The target is the helix-hairpin-helix protein of Kribbella steppae, or possibly one domain of it.

Target sequence: MFQKLGGAVIPRVVNLNEAPAGVLSALPGLNFRIAAAIVASRVQAGRFRSVEELWSRGLLPVPPGPELLERLVVTAVQDRR

Starting nanobody, numbered sequentially along the chain: QVQLQESGGGLVQAGGSLRLSCAASGSTSGIKIMGWYRQAPGKQRELVAVIYKDKTNYADSVKGRFTISRDNAKNTVYLQMDSLRPEDTAVYYCNAAVLGRSVKSYWGQGTQVTVSS

All structures and binding effects below are computed, so experiments could tell a different story.

## Candidate 1: positions 57 and 99

The binder's asparagine 57 to glutamine, in CDR2, and leucine 99 to isoleucine, in CDR3, together leave predicted binding about the same. Gln57 still touches the target's Val62 but gives up Pro63, including the hydrogen bond to its backbone. Ile99 keeps the target's Glu52 and trades Trp55 and Leu69 for Val51, while the binder's Gly100 gains a backbone hydrogen bond to the target's Ser50. These shifts may cancel out. The starting sequence remains the best design so far.

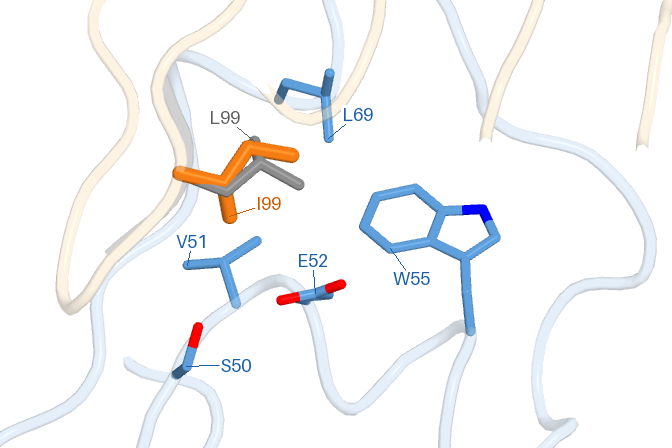
Leucine 99 to isoleucine, with the old side chain in gray, the new in orange, and target residues including Val51, Glu52, Trp55 and Leu69 in blue. Here and below, any dashes link polar atoms that lie close in one sampled model; only those that persist from model to model count as bonds in the text.

## Candidate 2: position 99

Changing leucine 99 to aspartate gives a large predicted loss. The leucine lies against the target's Glu52, Trp55 and Leu69, whereas the aspartate variant cannot be placed reliably. A carboxylate here would probably shed water without compensation and face the negative charge of Glu52.

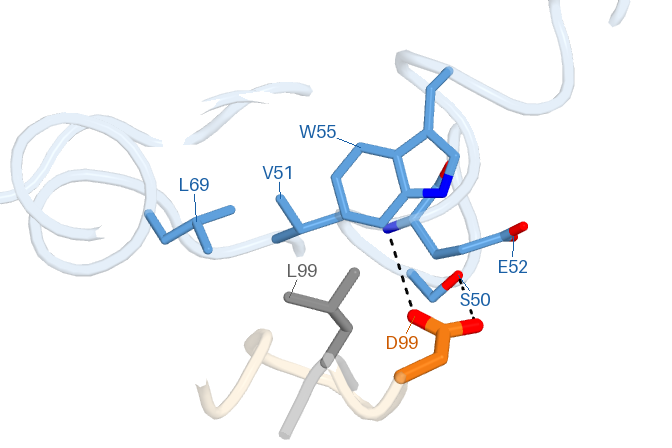
Leucine 99 to aspartate, near the target's Glu52, Trp55 and Leu69.

## Candidate 3: position 105

With serine 105 to glutamate, in CDR3, predicted binding is much weaker. The serine hydrogen-bonds to Glu70 on a target helix, and the variant has no dependable bound structure. Repulsion between the two glutamates is a plausible cause.

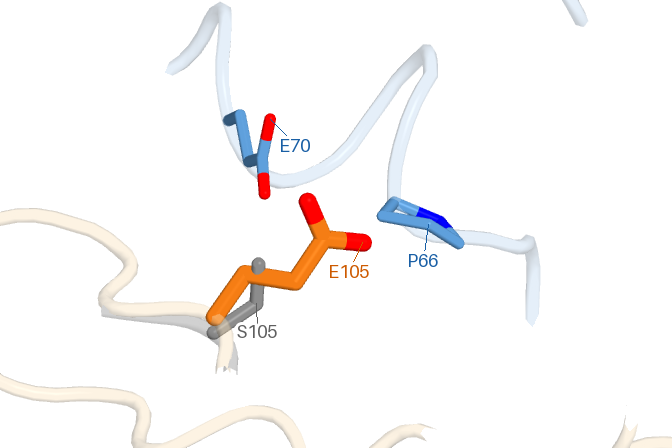
Serine 105 to glutamate, overlaid on the earlier pose beside the target's Pro66 and Glu70.

## Candidate 4: position 101

Arginine 101 to tyrosine, also in CDR3, makes little predicted difference and is not kept. Both residues rest against the target's Val74 and form a backbone-to-backbone hydrogen bond with it. That bond needs no particular side chain, and the positive charge appears dispensable.

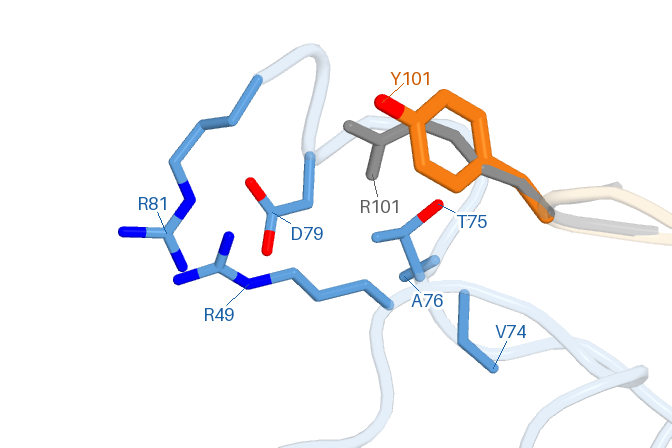
Arginine 101 to tyrosine, with the target's Arg49, Val74 and Thr75.

## Candidate 5: position 52

The CDR2 replacement tyrosine 52 to arginine is expected to hurt badly. The tyrosine hydrogen-bonds to the target's Glu52 and lies against Trp55 and Pro63; with arginine, the binding mode becomes uncertain. Although arginine could in principle pair with the glutamate, it probably cannot stand in for a rigid ring that serves polar and nonpolar neighbors at once.

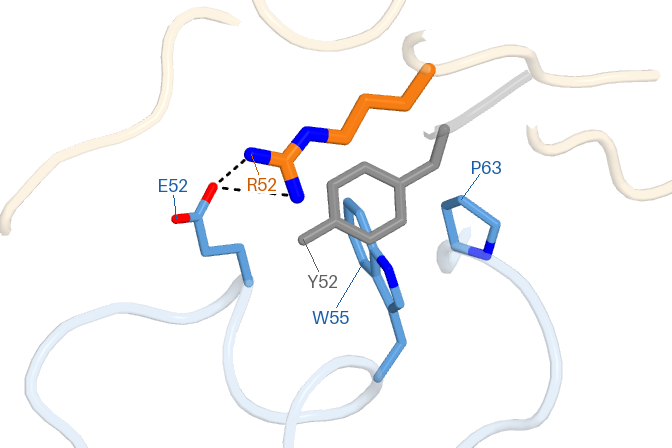
Tyrosine 52 to arginine, facing the target's Glu52, Trp55 and Pro63.

## Candidate 6: position 102

Predicted binding is weaker after serine 102 to aspartate, in CDR3. The serine only grazes the target's Val51, Leu72 and Val73, and the variant yields no trustworthy pose. A charge may be poorly accommodated so close to these hydrophobic residues.

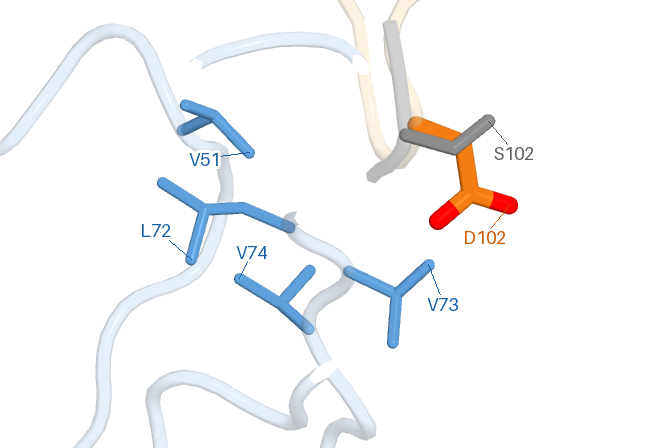
Serine 102 to aspartate, near the target's Val51, Leu72 and Val73.

## Candidate 7: position 103

Predicted binding is stronger after valine 103 to alanine, in CDR3. Valine touches the target's Val51 and Leu69, alanine keeps only Leu69, and the binder's Ser105 loses its hydrogen bond to the target's Glu70. These contacts do not explain the gain, though a smaller side chain might let the loop settle more comfortably. This becomes the best design so far, and the following candidates carry Ala103 unless it is replaced.

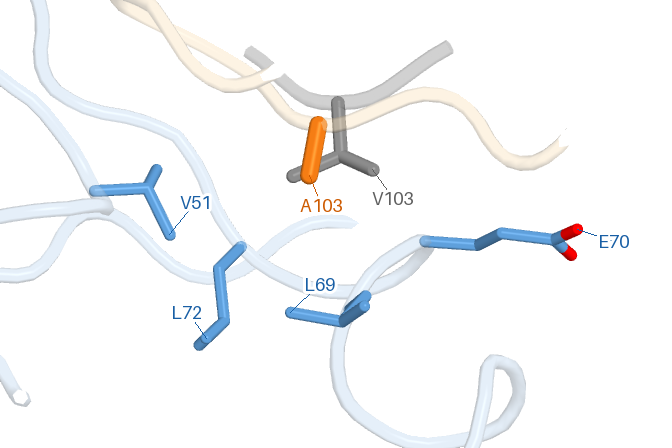
Valine 103 to alanine, beside the target's Val51 and Leu69.

## Candidate 8: position 98

Valine 98 to glutamate, in CDR3, is expected neither to help nor to hurt, and is set aside. Neither side chain makes a lasting contact with the target, which probably explains why a new charge is tolerated here.

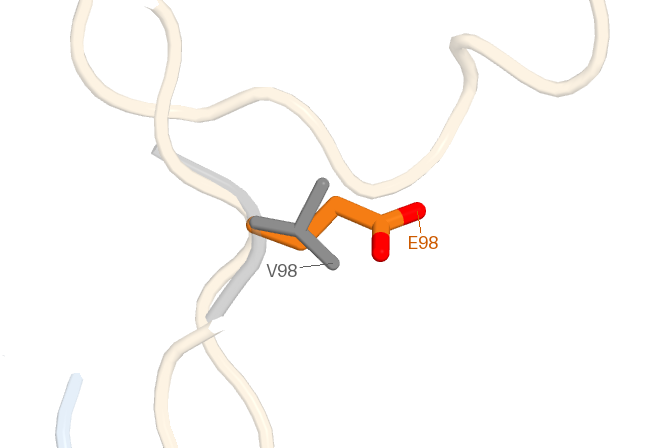
Valine 98 to glutamate, with no target residue close enough to draw.

## Candidate 9: positions 33 and 100

Pairing isoleucine 33 to leucine, in CDR1, with glycine 100 to tyrosine, in CDR3, brings a large predicted loss. In the best design so far, Ile33 touches the target's Pro63, and Gly100 bonds backbone to backbone with the target's Val51. The variant's position on the target is unresolved. A bulky ring may crowd that close backbone approach, but the two replacements cannot be judged separately.

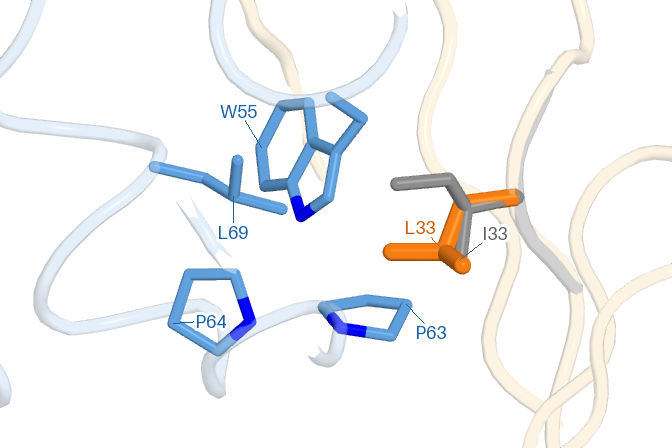
Isoleucine 33 to leucine, overlaid on the earlier pose near the target's Trp55, Pro63 and Leu69.

## Candidate 10: positions 33 and 105

Isoleucine 33 to histidine with serine 105 to lysine is expected to hurt greatly. His33 leaves the target's Pro63, touches Leu69 and hydrogen-bonds to the backbone of Pro64. Lys105 leans on the target's Pro66, which the serine only brushes. The binder's Lys55 also reaches the target's Pro63, and Asn57 bonds to that proline's backbone.

The added contacts do not account for the loss. One possibility is that polar groups cost more to bury on this nonpolar surface than they repay.

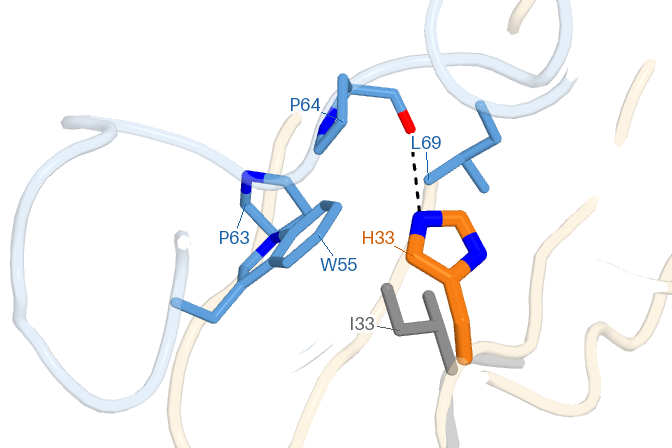
Isoleucine 33 to histidine, among the target's Trp55, Pro63, Pro64 and Leu69.

## Candidate 11: position 99

Leucine 99 to isoleucine, now without the replacement at 57, gives no clear predicted gain or loss. Isoleucine retains the target's Glu52 and Trp55 and exchanges Leu69 for Val51. Backbone hydrogen bonds appear from the binder's Gly100 to the target's Ser50, and from the binder's Ser105 to the target's Glu70. Either aliphatic side chain seems to serve, and leucine stays.

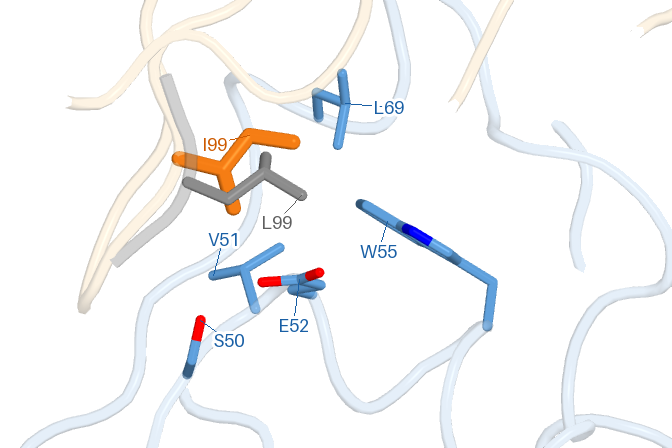
Leucine 99 to isoleucine, with the target's Val51, Glu52, Trp55 and Leu69.

## Candidate 12: positions 100 and 101

Together, glycine 100 to asparagine and arginine 101 to serine make predicted binding weaker. Their backbone hydrogen bonds to the target's Val51 and Val74 both survive, but the short serine no longer covers Val74. That lost packing may be responsible, as may a side chain at a position that previously had none.

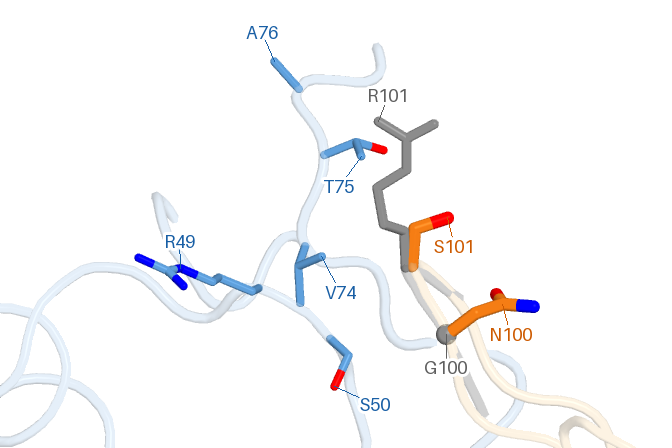
Glycine 100 to asparagine and arginine 101 to serine, near the target's Ser50, Val74 and Thr75.

## Candidate 13: position 101

Predicted binding holds about level with arginine 101 to asparagine, which is not adopted. Asparagine preserves both the backbone bond and the packing with the target's Val74, and also reaches Thr75. The binder's Gly100 adds a backbone bond to the target's Ser50. As with tyrosine, quite different chemistry seems acceptable while Val74 stays covered.

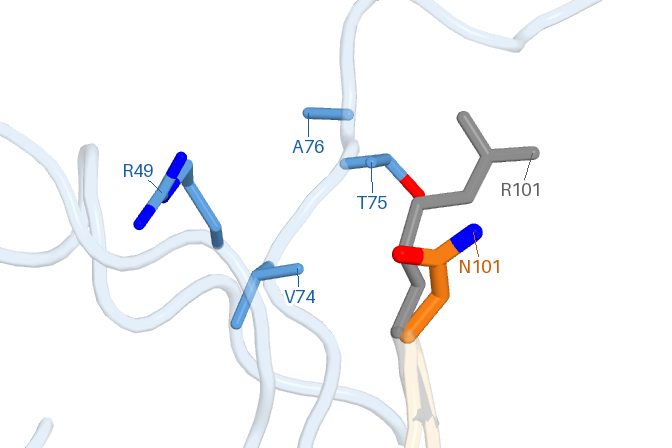
Arginine 101 to asparagine, beside the target's Val74 and Thr75.

## Candidate 14: positions 99 and 102

A large predicted loss follows leucine 99 to phenylalanine combined with serine 102 to arginine. Phe99 meets the same target residues as leucine, namely Glu52, Trp55 and Leu69, and Arg102 presses against the target's Val73. Between them, however, Gly100 loses its backbone bond to the target's Val51 and Arg101 its packing against the target's Val74. The added bulk, from either side or both, may displace this part of CDR3.

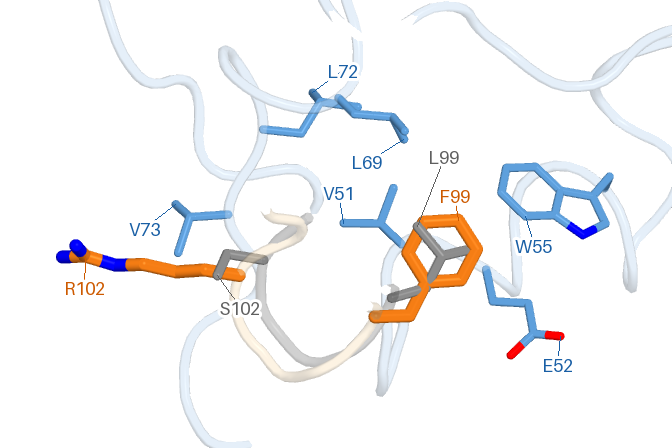
Leucine 99 to phenylalanine and serine 102 to arginine, with the target's Glu52, Trp55, Leu69 and Val73.

## Candidate 15: positions 30 and 102

Glycine 30 to serine, in CDR1, plus serine 102 to proline leaves predicted binding far weaker. Gly30 has no stable target contact and Ser102 only light ones, yet the variant cannot be confidently positioned. Loop shape is a possible explanation, since removing glycine and introducing proline both restrict the backbone.

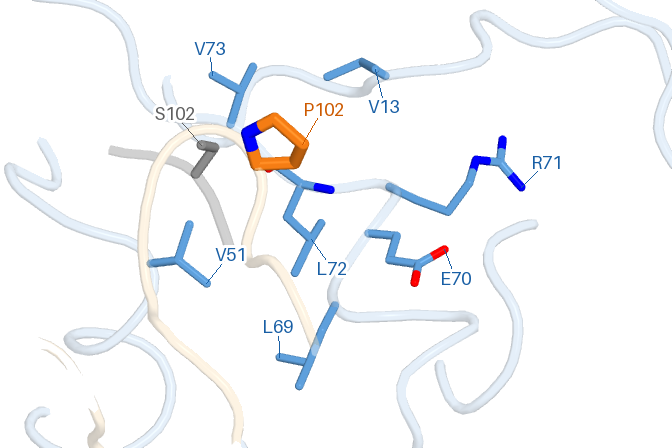
Serine 102 to proline, overlaid on the earlier pose near the target's Val51, Leu72 and Val73.

## Candidate 16: positions 33 and 100

Isoleucine 33 to threonine and glycine 100 to proline are jointly expected to hurt a great deal. No reliable complex emerges to show what becomes of their contacts with the target's Pro63 and Val51. Threonine offers less hydrophobic surface, while proline lacks a backbone NH and may disrupt the pairing with Val51. Either could contribute.

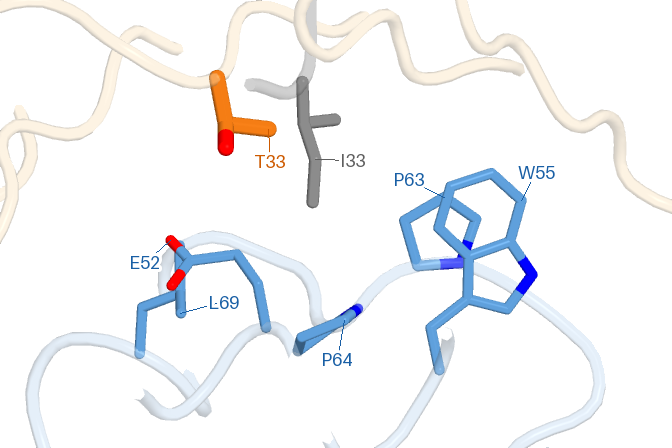
Isoleucine 33 to threonine, near the target's Trp55, Pro63 and Leu69.

## Candidate 17: positions 50 and 99

Predicted binding is much weaker for valine 50 to isoleucine, in CDR2, alongside leucine 99 to phenylalanine. The valine just reaches the target's Pro63, the leucine sits against the target's Glu52, Trp55 and Leu69, and the variant's placement is doubtful. Both candidates containing Phe99 fare badly, which suggests limited room, although neither tests it alone.

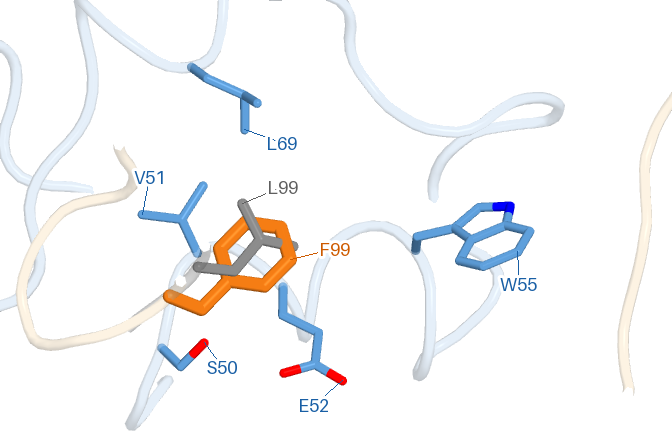
Leucine 99 to phenylalanine, facing the target's Glu52, Trp55 and Leu69.

## Candidate 18: positions 102 and 103

Serine 102 to proline with alanine 103 to phenylalanine produces a large predicted loss. Alanine rests against the target's Leu69, and the variant gives no credible bound arrangement. A large ring may not fit where alanine does better than valine, but proline, present in another heavy loss, could equally be the cause.

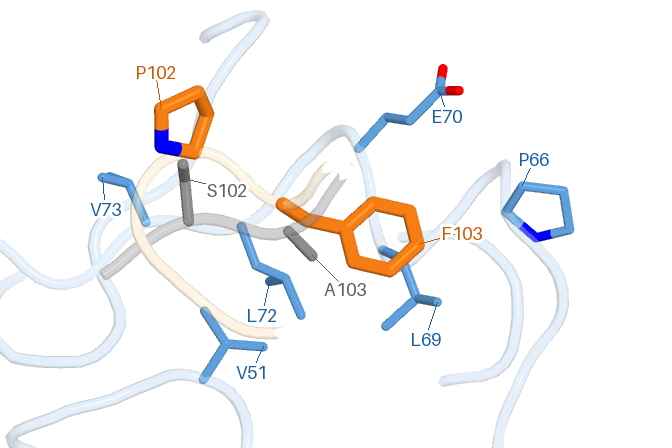
Serine 102 to proline and alanine 103 to phenylalanine, overlaid on the earlier pose by the target's Val51, Leu69 and Val73.

## Candidate 19: positions 33 and 101

Isoleucine 33 to methionine with arginine 101 to leucine produces a large predicted gain. Where isoleucine touches the target's Pro63, methionine reaches Trp55 and Val62. Leu101 keeps the backbone bond and packing with the target's Val74 and extends to Thr75. Nearby, the binder's framework residue Leu47 meets the target's Pro63 and its Tyr52 meets the target's Val62, while Asn57 exchanges packing against Val62 for a hydrogen bond to its backbone.

Flexible methionine may fit the tryptophan surface well, and leucine is a natural partner for valine. Neither is tested alone, so the credit belongs to the pair, and both are kept.

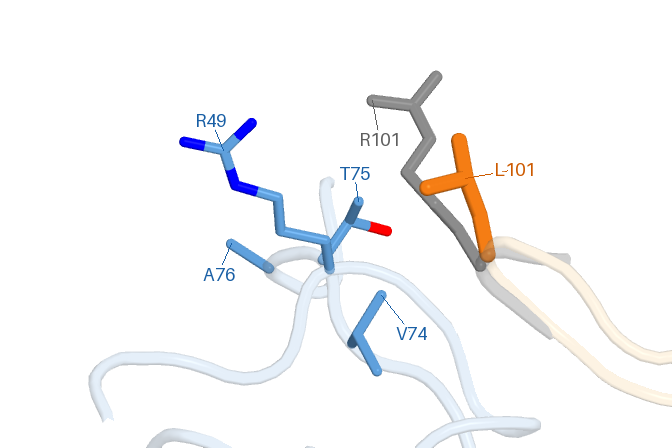
Arginine 101 to leucine, beside the target's Val74 and Thr75.

## What the target wants

The best design overall is candidate 19, which differs from the start by Met33, Leu101 and Ala103. Its predicted binding is much stronger, and its interface is modelled with confidence.

Final sequence: QVQLQESGGGLVQAGGSLRLSCAASGSTSGIKMMGWYRQAPGKQRELVAVIYKDKTNYADSVKGRFTISRDNAKNTVYLQMDSLRPEDTAVYYCNAAVLGLSAKSYWGQGTQVTVSS

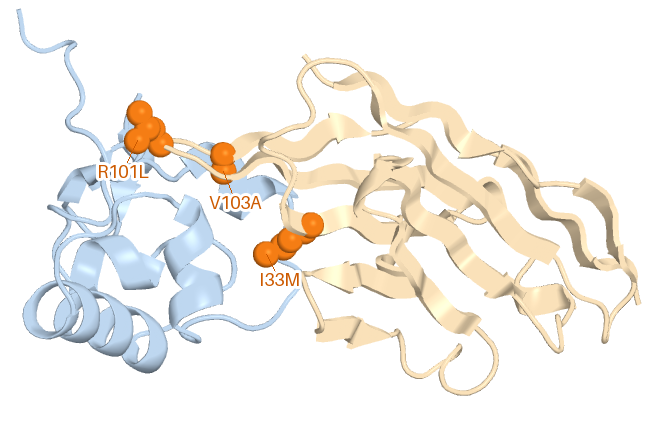
The whole final complex, with the target in pale blue, the binder in pale orange and the replaced side chains as orange spheres.

The predictions favor hydrophobic coverage of the target's Trp55, Val62, Pro63 and Leu69, with polar partners for its Glu52. On the binder, that means tyrosine at 52, leucine or isoleucine at 99, and methionine at 33, supported by Leu47 and Val50. Lys32 and Lys53 form salt bridges with the target's Glu52 and Asn57 bonds to the backbone of its Val62, though none of these is tested alone.

In CDR3, the predictions favor preserving the backbone bonds from Gly100 to the target's Ser50 and Val51, and from position 101 to its Val74. Position 101 accepts varied side chains that cover Val74, with leucine plus Met33 doing best. Small residues, serine and alanine, suit 102 and 103.

The replacements to avoid, on these predictions, are acidic residues at 99, 102 and 105, and arginine at 52. Proline or added bulk at 100, 102 and 103, phenylalanine at 99 and polar residues at 33 also look unfavorable, although that evidence comes only from paired replacements.